Interviewer: A lone tyrosine stands among the mostly polar and charged side chains of this largely helical site. It belongs to a DUF4890 domain-containing protein from Spirosoma, possibly shown here as just one domain.

The target sequence is: MGRHRGMQPYQAADPTTRAQRMTDQMAKQLSLDEATSKKVYDLTLARAQKVDAIQKGTDDNKAKNQALKANADEFKSKLKGILTPDQFTKFESMRGRMGRGRGNSGPDGDKDSKDQK

The binder, a nanobody, starts as: QVQLQESGGGLVQAGGSLRLSCTVSGRISVSSVLGWFRQAAGKGREFVAAMQWIIEKTYHTDSVKGRFTISKDSAKNTMYLQMNSLKPEDTAVYYCAHTYDSGGPFNPASYDNWGQGTQVTVSS

Here is the predicted structure of the unmutated complex.
Amino acid sequence: MGRHRGMQPYQAADPTTRAQRMTDQMAKQLSLDEATSKKVYDLTLARAQKVDAIQKGTDDNKAKNQALKANADEFKSKLKGILTPDQFTKFESMRGRMGRGRGNSGPDGDKDSKDQK
Amino acid sequence: QVQLQESGGGLVQAGGSLRLSCTVSGRISVSSVLGWFRQAAGKGREFVAAMQWIIEKTYHTDSVKGRFTISKDSAKNTMYLQMNSLKPEDTAVYYCAHTYDSGGPFNPASYDNWGQGTQVTVSS
Repeated sequence: MGRHRGMQPYQAADPTTRAQRMTDQMAKQLSLDEATSKKVYDLTLARAQKVDAIQKGTDDNKAKNQALKANADEFKSKLKGILTPDQFTKFESMRGRMGRGRGNSGPDGDKDSKDQK
Repeated sequence: QVQLQESGGGLVQAGGSLRLSCTVSGRISVSSVLGWFRQAAGKGREFVAAMQWIIEKTYHTDSVKGRFTISKDSAKNTMYLQMNSLKPEDTAVYYCAHTYDSGGPFNPASYDNWGQGTQVTVSS
């Protein structure tokens, strides 16, 4: 009830805008050239459109989650074919927070000596 | 920073054609839009055409649609404006401009970098 005013559902950006933002971030962080950026944009747009189609559909949540994971896996597989190995390695490190030395709970994971990047 | 330099302006008779060039240097992103604007004497800058550089989506104002064509040559880092069927009312200083804000290609206030302009004069 109290979130009616001021709430911004995730419709603030259409799939084209989402794909432009993501591709721009990738191009900056991975130093993509123009041709690679266009390929990444096309792939990112296709992924974003498919996310919207899956979410709009009438499947139950479990089926939607499976479809979203398959979409993400397909995107990553195609992206690996577009990026150089170094770029793809850097892409994967950006998507995870895994700096090293953490990643799992456990006694060591509770200690925050910060920042091992 | 993005830097822009126009060329190709001149004097042409009504009905004639002219091609403007805009050489672009600096960092271009997928959000980058390159635009052509024109300013007739005593008036503000008016949108003519624009292109999202990397994704190549184009825009034209209605009065030039079908007569003006925007294009690029990525190898030369150059945007073009091919102007056909020119009319005296097309007389203006033409500017190319760049912005990283792809949501507002029509508004000159959205553009951060501008060329020096090139004069196009269409005589009757």

How should we read what follows?

Designer: The structures and binding outcomes all come from computation, and none is a measurement. Numbering runs sequentially along each chain, without an antibody scheme. Each round changes the binder's working design, the best so far, and is compared with it. The starting nanobody has no reliably modelled position on the target.

Interviewer: What does I55L do, in the CDR2 loop?

Designer: It brings a predicted gain and enters the working design. The nanobody now has a credible pose, with L55 against that tyrosine, the target's Y41. Leucine's hydrophobic side chain suits an aromatic ring, but so does isoleucine's, so the contact alone doesn't explain the difference.

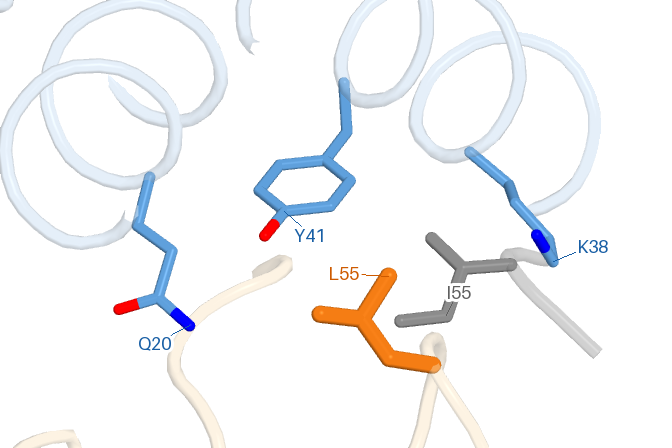
I55L near the target's Q20, K38 and Y41, with the old side chain gray, the new one orange and target residues blue. Each close-up shows one of several predicted models, with close polar atoms joined by dashes; some don't hold up in repeat predictions, and the text doesn't count them.

Interviewer: And R27D, in CDR1?

Designer: Predicted affinity decreases sharply. The binder's R27 lies against the target's K28, and with aspartate the pose becomes uncertain. An acid near a lysine looks attractive on paper, but arginine's long reach may matter more here than charge pairing.

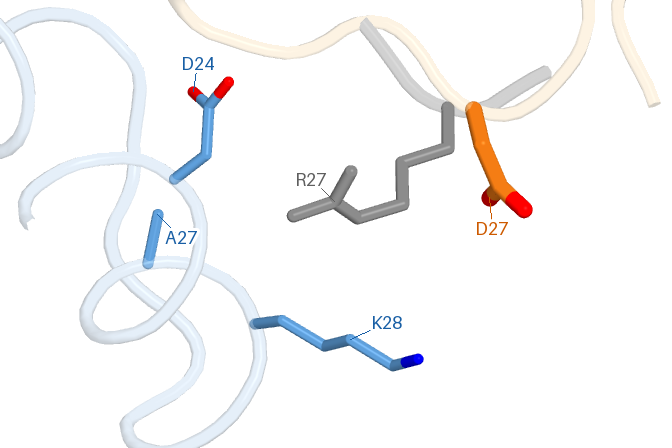
R27D laid onto the earlier pose, with the target's D24, A27 and K28.

Interviewer: What about V30L in CDR1 with D112N in CDR3?

Designer: That pair gives a large predicted loss. V30 nestles against the target's Q20, T23 and Y41, and its backbone hydrogen-bonds to the target's D24, while the binder's D112 makes no consistent contact. The variant has no dependable pose. Leucine may fit valine's space poorly, though the changes aren't separated.

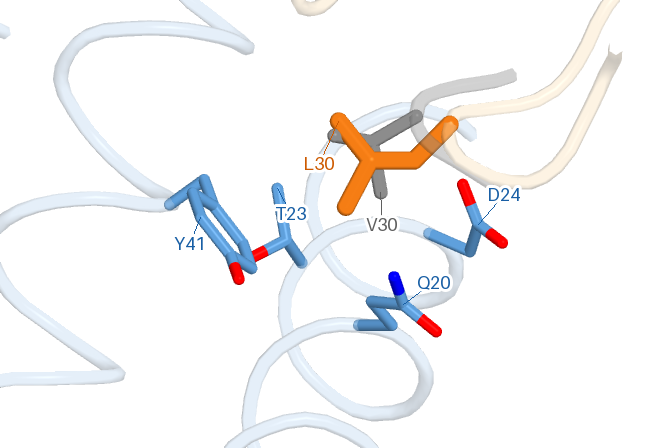
V30L with the target's Q20, T23, D24 and Y41.

Interviewer: How does D101N fare, in CDR3?

Designer: Predicted affinity is essentially unchanged, so the working design keeps D101. The aspartate touches the target's M7, whereas the neutral asparagine finds no lasting partner. The binder's R27 also leaves the target's K28. Neither contact seems essential, which suggests that losing the K28 contact doesn't by itself explain R27D.

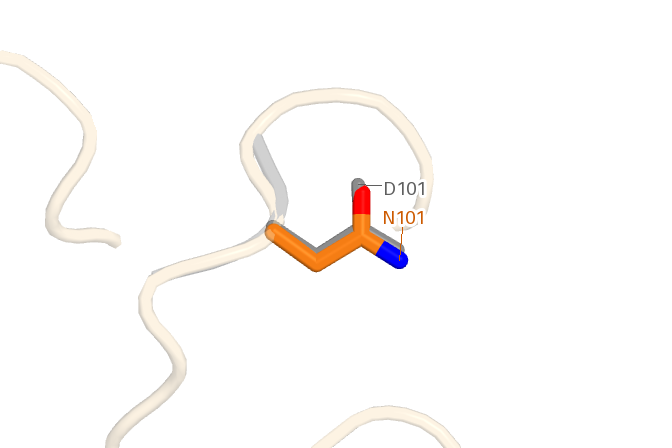
D101N, with the old binder laid onto the new pose and no target residue near enough to draw.

Interviewer: Suppose CDR1 takes R27N, V30H and S31R together.

Designer: The predicted loss is large, and no convincing pose remains. This shortens R27, puts a polar ring where V30 meets the target's Q20, T23 and Y41, and removes the S31 hydroxyl that hydrogen-bonds to the target's D24. Any of these could contribute.

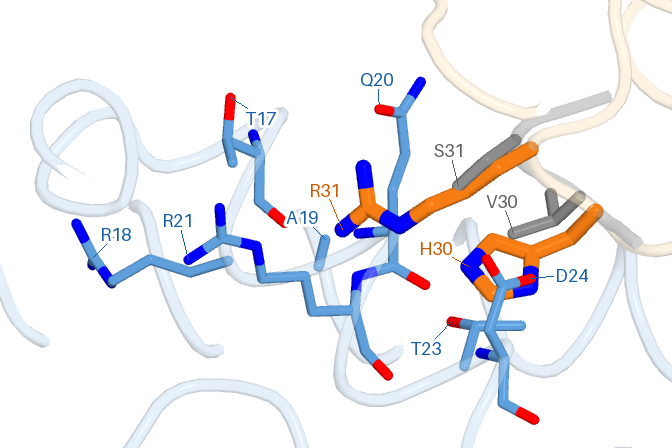
V30H and S31R laid onto the earlier pose, with the target's T17 through R21, T23 and D24.

Interviewer: And V30L paired with G104R in CDR3?

Designer: Predicted affinity decreases steeply, again without a trustworthy pose. The binder's G104 has no regular partner on the target, whereas V30 is closely surrounded. Seeing V30L in both this round and the D112N round strengthens the suspicion against leucine without isolating it.

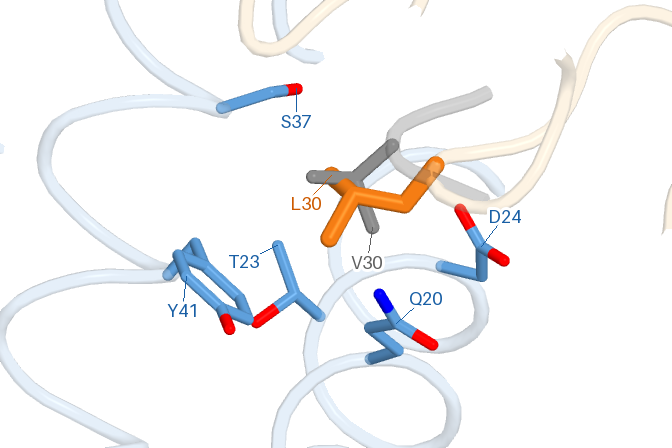
V30L with the target's Q20, T23, D24, S37 and Y41.

Interviewer: What happens with V30S, Q52A in CDR2, and D112A?

Designer: They produce a large predicted loss and an unresolved pose. Serine offers less hydrophobic surface than valine to the target's T23 and Y41. The binder's Q52 only grazes the target's Q20, and D112 has no steady contact, so V30S is the likeliest cause, by inference.

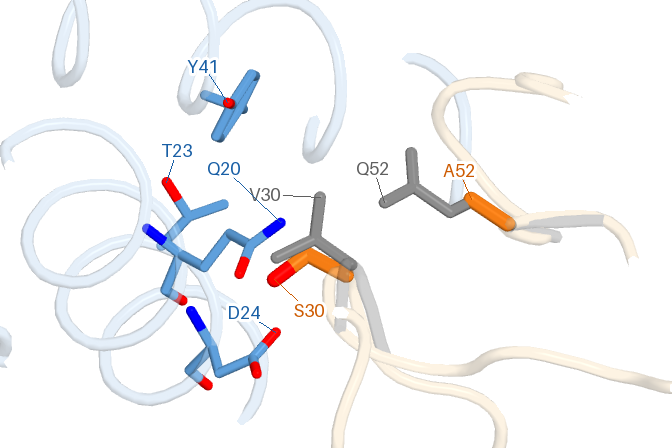
V30S and Q52A laid onto the earlier pose, with the target's Q20, T23, D24 and Y41.

Interviewer: How about Y100Q and F106R, both in CDR3?

Designer: Predicted affinity holds about level, and the pair isn't kept. Neither position engages the target consistently, with aromatic or polar side chains, which may explain the tolerance. The binder's L55 picks up contact with the target's Q20, to no evident benefit.

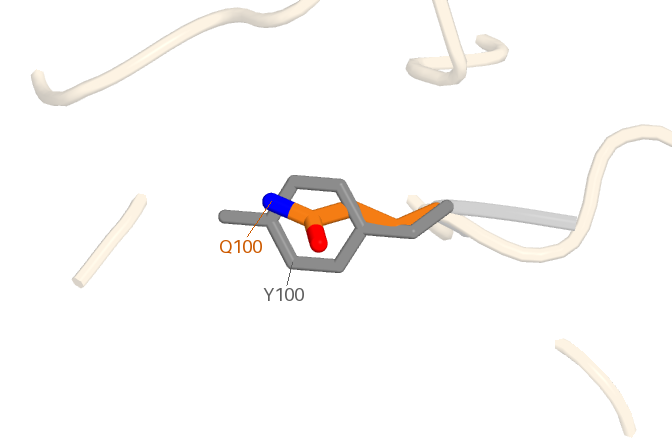
Y100Q, with no target residue near enough to draw.

Interviewer: What does I54L do, in CDR2?

Designer: Predicted affinity decreases. I54 rests against the target's E34 and K38, whose side chains have hydrocarbon stretches beneath their charged tips. With leucine, the pose is in doubt. The two are the same size, so isoleucine's branching near the backbone probably suits this spot better.

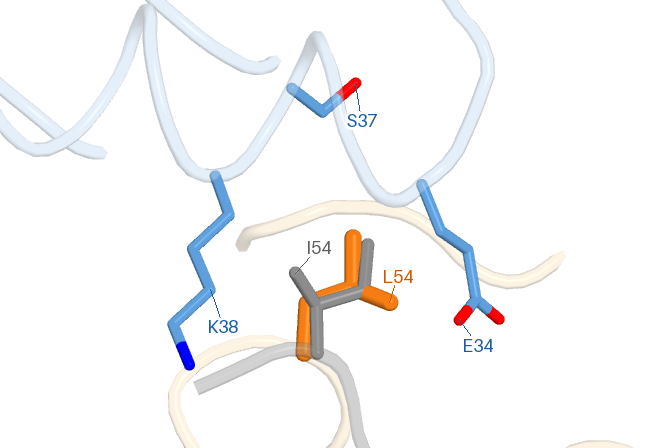
I54L with the target's E34, S37 and K38.

Interviewer: And S31R combined with D101G and G104D?

Designer: The result is a predicted loss. The binder's S31 hydrogen-bonds to the target's D24; R31 instead lies against Q20, R21 and D24, bringing its positive charge close to that of R21. Position 101 loses the target's M7, and 104 stays unengaged. The pose shifts, breaking hydrogen bonds from the V30 backbone to D24 and from the binder's S102 to Q20. Bulk and repulsion at 31 are plausible causes, though not isolated.

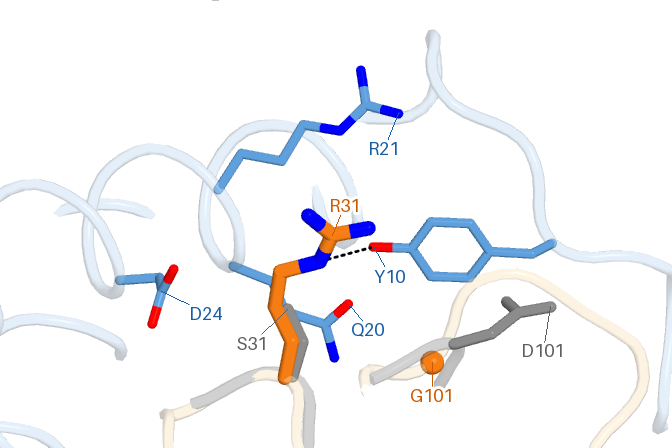
S31R and D101G, with the old binder laid onto the new pose and the target's Y10, Q20, R21 and D24.

Interviewer: What comes of V30Q, I54M and G104D?

Designer: A large predicted loss, with no reliable placement. Longer, more flexible side chains replace V30, beside the target's T23 and Y41, and I54, beside its E34 and K38. Both patches may prefer compact, branched residues. G104 has no stable contact to lose, but its change could still affect the loop.

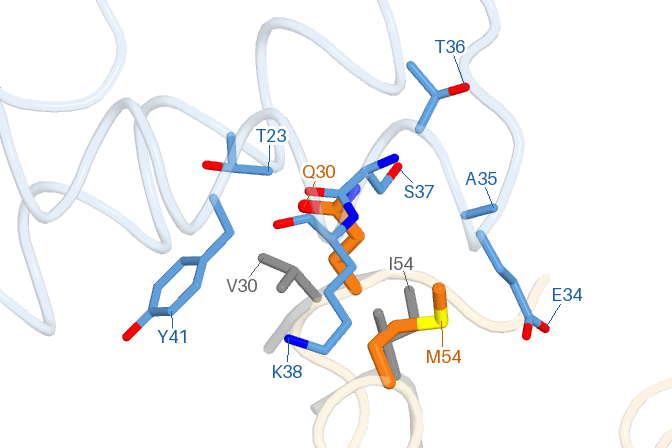
V30Q and I54M laid onto the earlier pose, with the target's T23, E34 through K38, and Y41.

Interviewer: What about S29Y in CDR1 with G104S?

Designer: Predicted affinity increases greatly, and both changes join the working design. S29 touches and hydrogen-bonds to the target's D24. Y29 gives up that bond but spreads across the target's D24, A27 and K28, while the binder's R27 comes off K28. S104, like the glycine, stays unengaged. A broad ring covering the helix face is the likely benefit, although G104S may contribute.

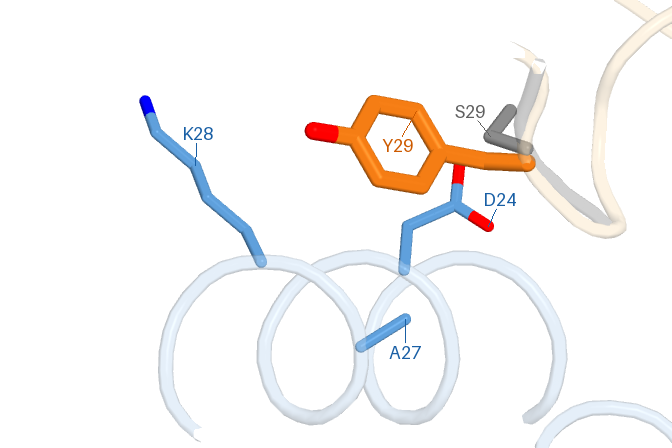
S29Y with the target's D24, A27 and K28.

Interviewer: And Y100Q, F106R and S110R, all in CDR3?

Designer: This set yields a predicted gain and is carried forward. Q100 now brushes the target's D24, while positions 106 and 110 have no persistent contact before or after. That hardly explains the gain. Y100Q with F106R was neutral earlier, but the background has changed, so S110R can't take sole credit.

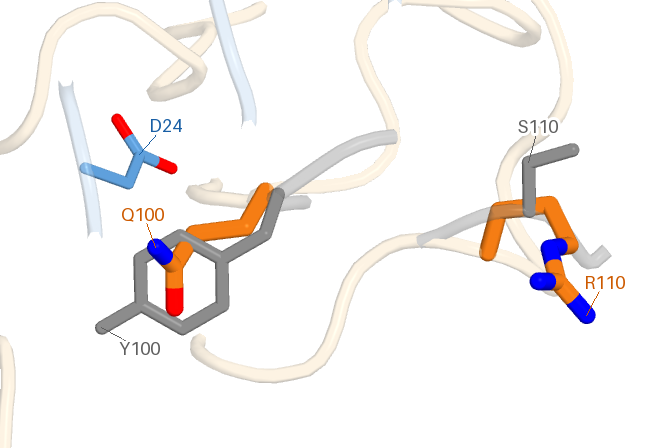
Y100Q and S110R with the target's D24.

Interviewer: What if L55I restores the original residue?

Designer: There is no appreciable change in predicted affinity, and L55 stays. Leucine here meets the target's K38 and Y41; isoleucine keeps only Y41, while the binder's Q52 gains a hydrogen bond to the target's Q20. Leucine's early advantage apparently depends on the rest of the design.

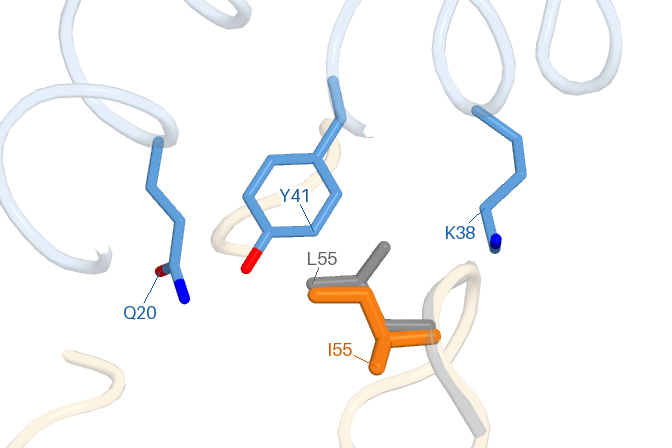
L55I with the target's Q20, K38 and Y41.

Interviewer: How do R27L and W53H, in CDR1 and CDR2, fare?

Designer: Predicted affinity decreases markedly. In this working design, R27 hydrogen-bonds to the backbone of the target's A27 and L32, which a leucine side chain cannot do, and L27 makes no sustained contact. W53 hydrogen-bonds to the target's E34, which the smaller histidine scarcely reaches. Either missing link could matter.

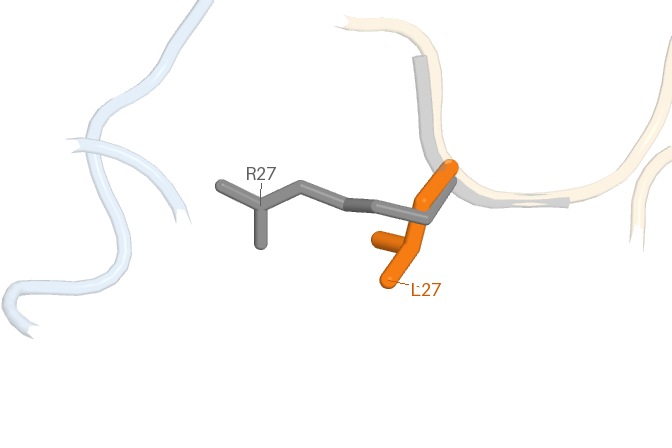
R27L, with the old binder laid onto the new pose and no target residue near enough to draw.

Interviewer: And Y29S with I54L?

Designer: Together they cause a large predicted loss and leave the pose uncertain. Y29S removes the ring covering the target's D24, A27 and K28. I54L, unfavorable on its own earlier, reshapes the side chain against the target's E34 and K38. Both probably contribute.

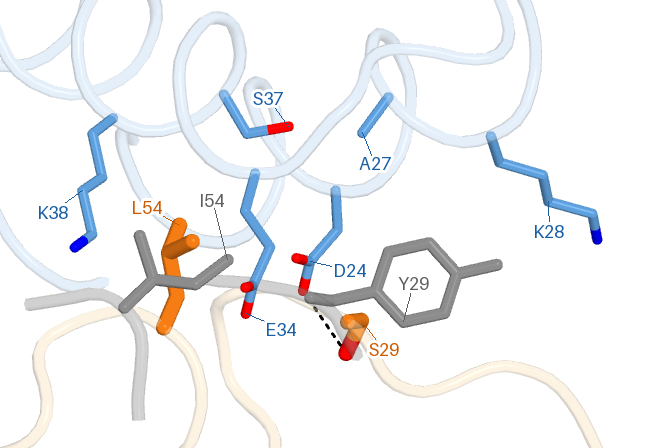
I54L and Y29S with the target's D24, A27, K28, E34, S37 and K38.

Interviewer: What about Y29H with S31G?

Designer: Here predicted affinity decreases heavily, and the nanobody can't be placed with confidence. Histidine keeps a ring at 29, but a smaller, more polar one. The binder's S31 hydrogen-bonds to the target's D24 through both backbone and side chain, and glycine removes the hydroxyl while perhaps loosening the loop. Their effects can't be separated.

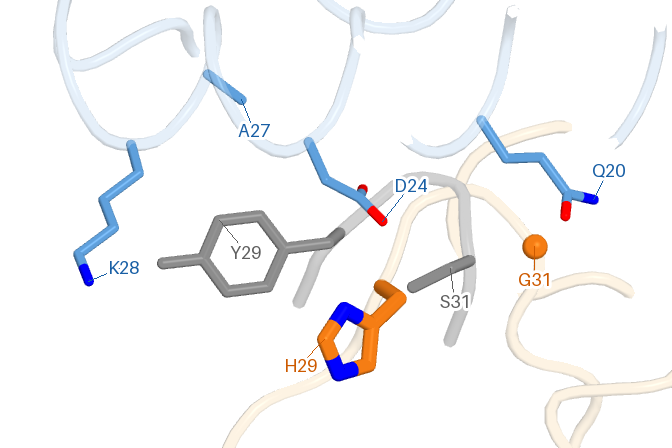
Y29H and S31G with the target's Q20, D24, A27 and K28.

Interviewer: And Y29S with S102A in CDR3?

Designer: A large predicted loss follows. S29 regains its hydrogen bond to the target's D24 but no longer covers the target's A27 and K28. The binder's S102 hydrogen-bonds to the target's Q20, whereas alanine, lacking a hydroxyl, only skims it. The recovered bond apparently cannot make up for the ring and hydroxyl removed.

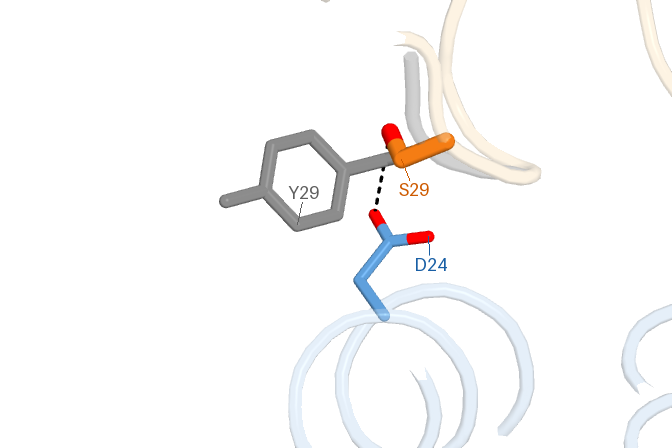
Y29S, with the old binder laid onto the new pose and the target's D24.

Interviewer: Which design comes out best overall?

Designer: The one carrying S29Y, I55L, Y100Q, G104S, F106R and S110R. It shows a large predicted gain over the start, with a confidently modelled interface.

Its sequence is: QVQLQESGGGLVQAGGSLRLSCTVSGRIYVSSVLGWFRQAAGKGREFVAAMQWILEKTYHTDSVKGRFTISKDSAKNTMYLQMNSLKPEDTAVYYCAHTQDSGSPRNPARYDNWGQGTQVTVSS

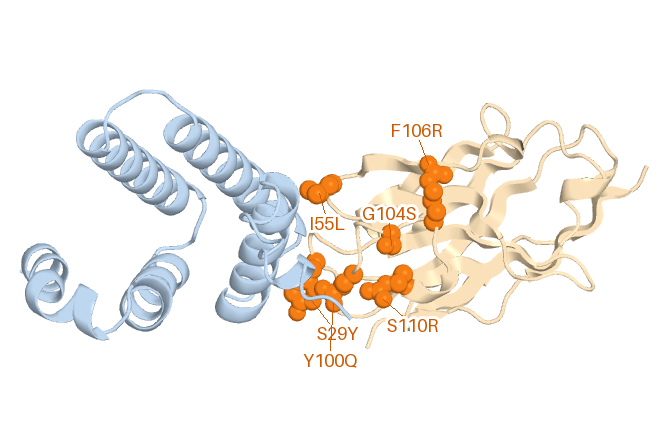
The whole final complex, with the target pale blue, the binder pale orange and side chains that differ from the start as orange spheres.

Interviewer: So what does this target want from a binder?

Designer: The predictions favor an interface carried mainly by CDR1 and CDR2. In CDR1, that means a long hydrogen-bond donor, R27, reaching the backbone of the target's A27 and L32, and a broad aromatic, Y29, over its D24, A27 and K28. Compact, hydrophobic V30 fits among the target's Q20, T23, S37 and Y41, and its backbone joins the small, polar S31 in hydrogen-bonding to D24.

In CDR2, they favor W53 as a donor to the target's E34, isoleucine at 54 against E34 and K38, and leucine or isoleucine at 55 against Y41. CDR3 supplies the S102 hydroxyl to the target's Q20 and tolerates polar replacements at 100, 101 and 106.

They disfavor aspartate at 27 and leucine at 54, each seen alone. On evidence from combined changes, they also argue against replacing V30, shrinking Y29 or W53, removing the hydroxyl at 31 or 102, and putting arginine at 31 beside the target's R21.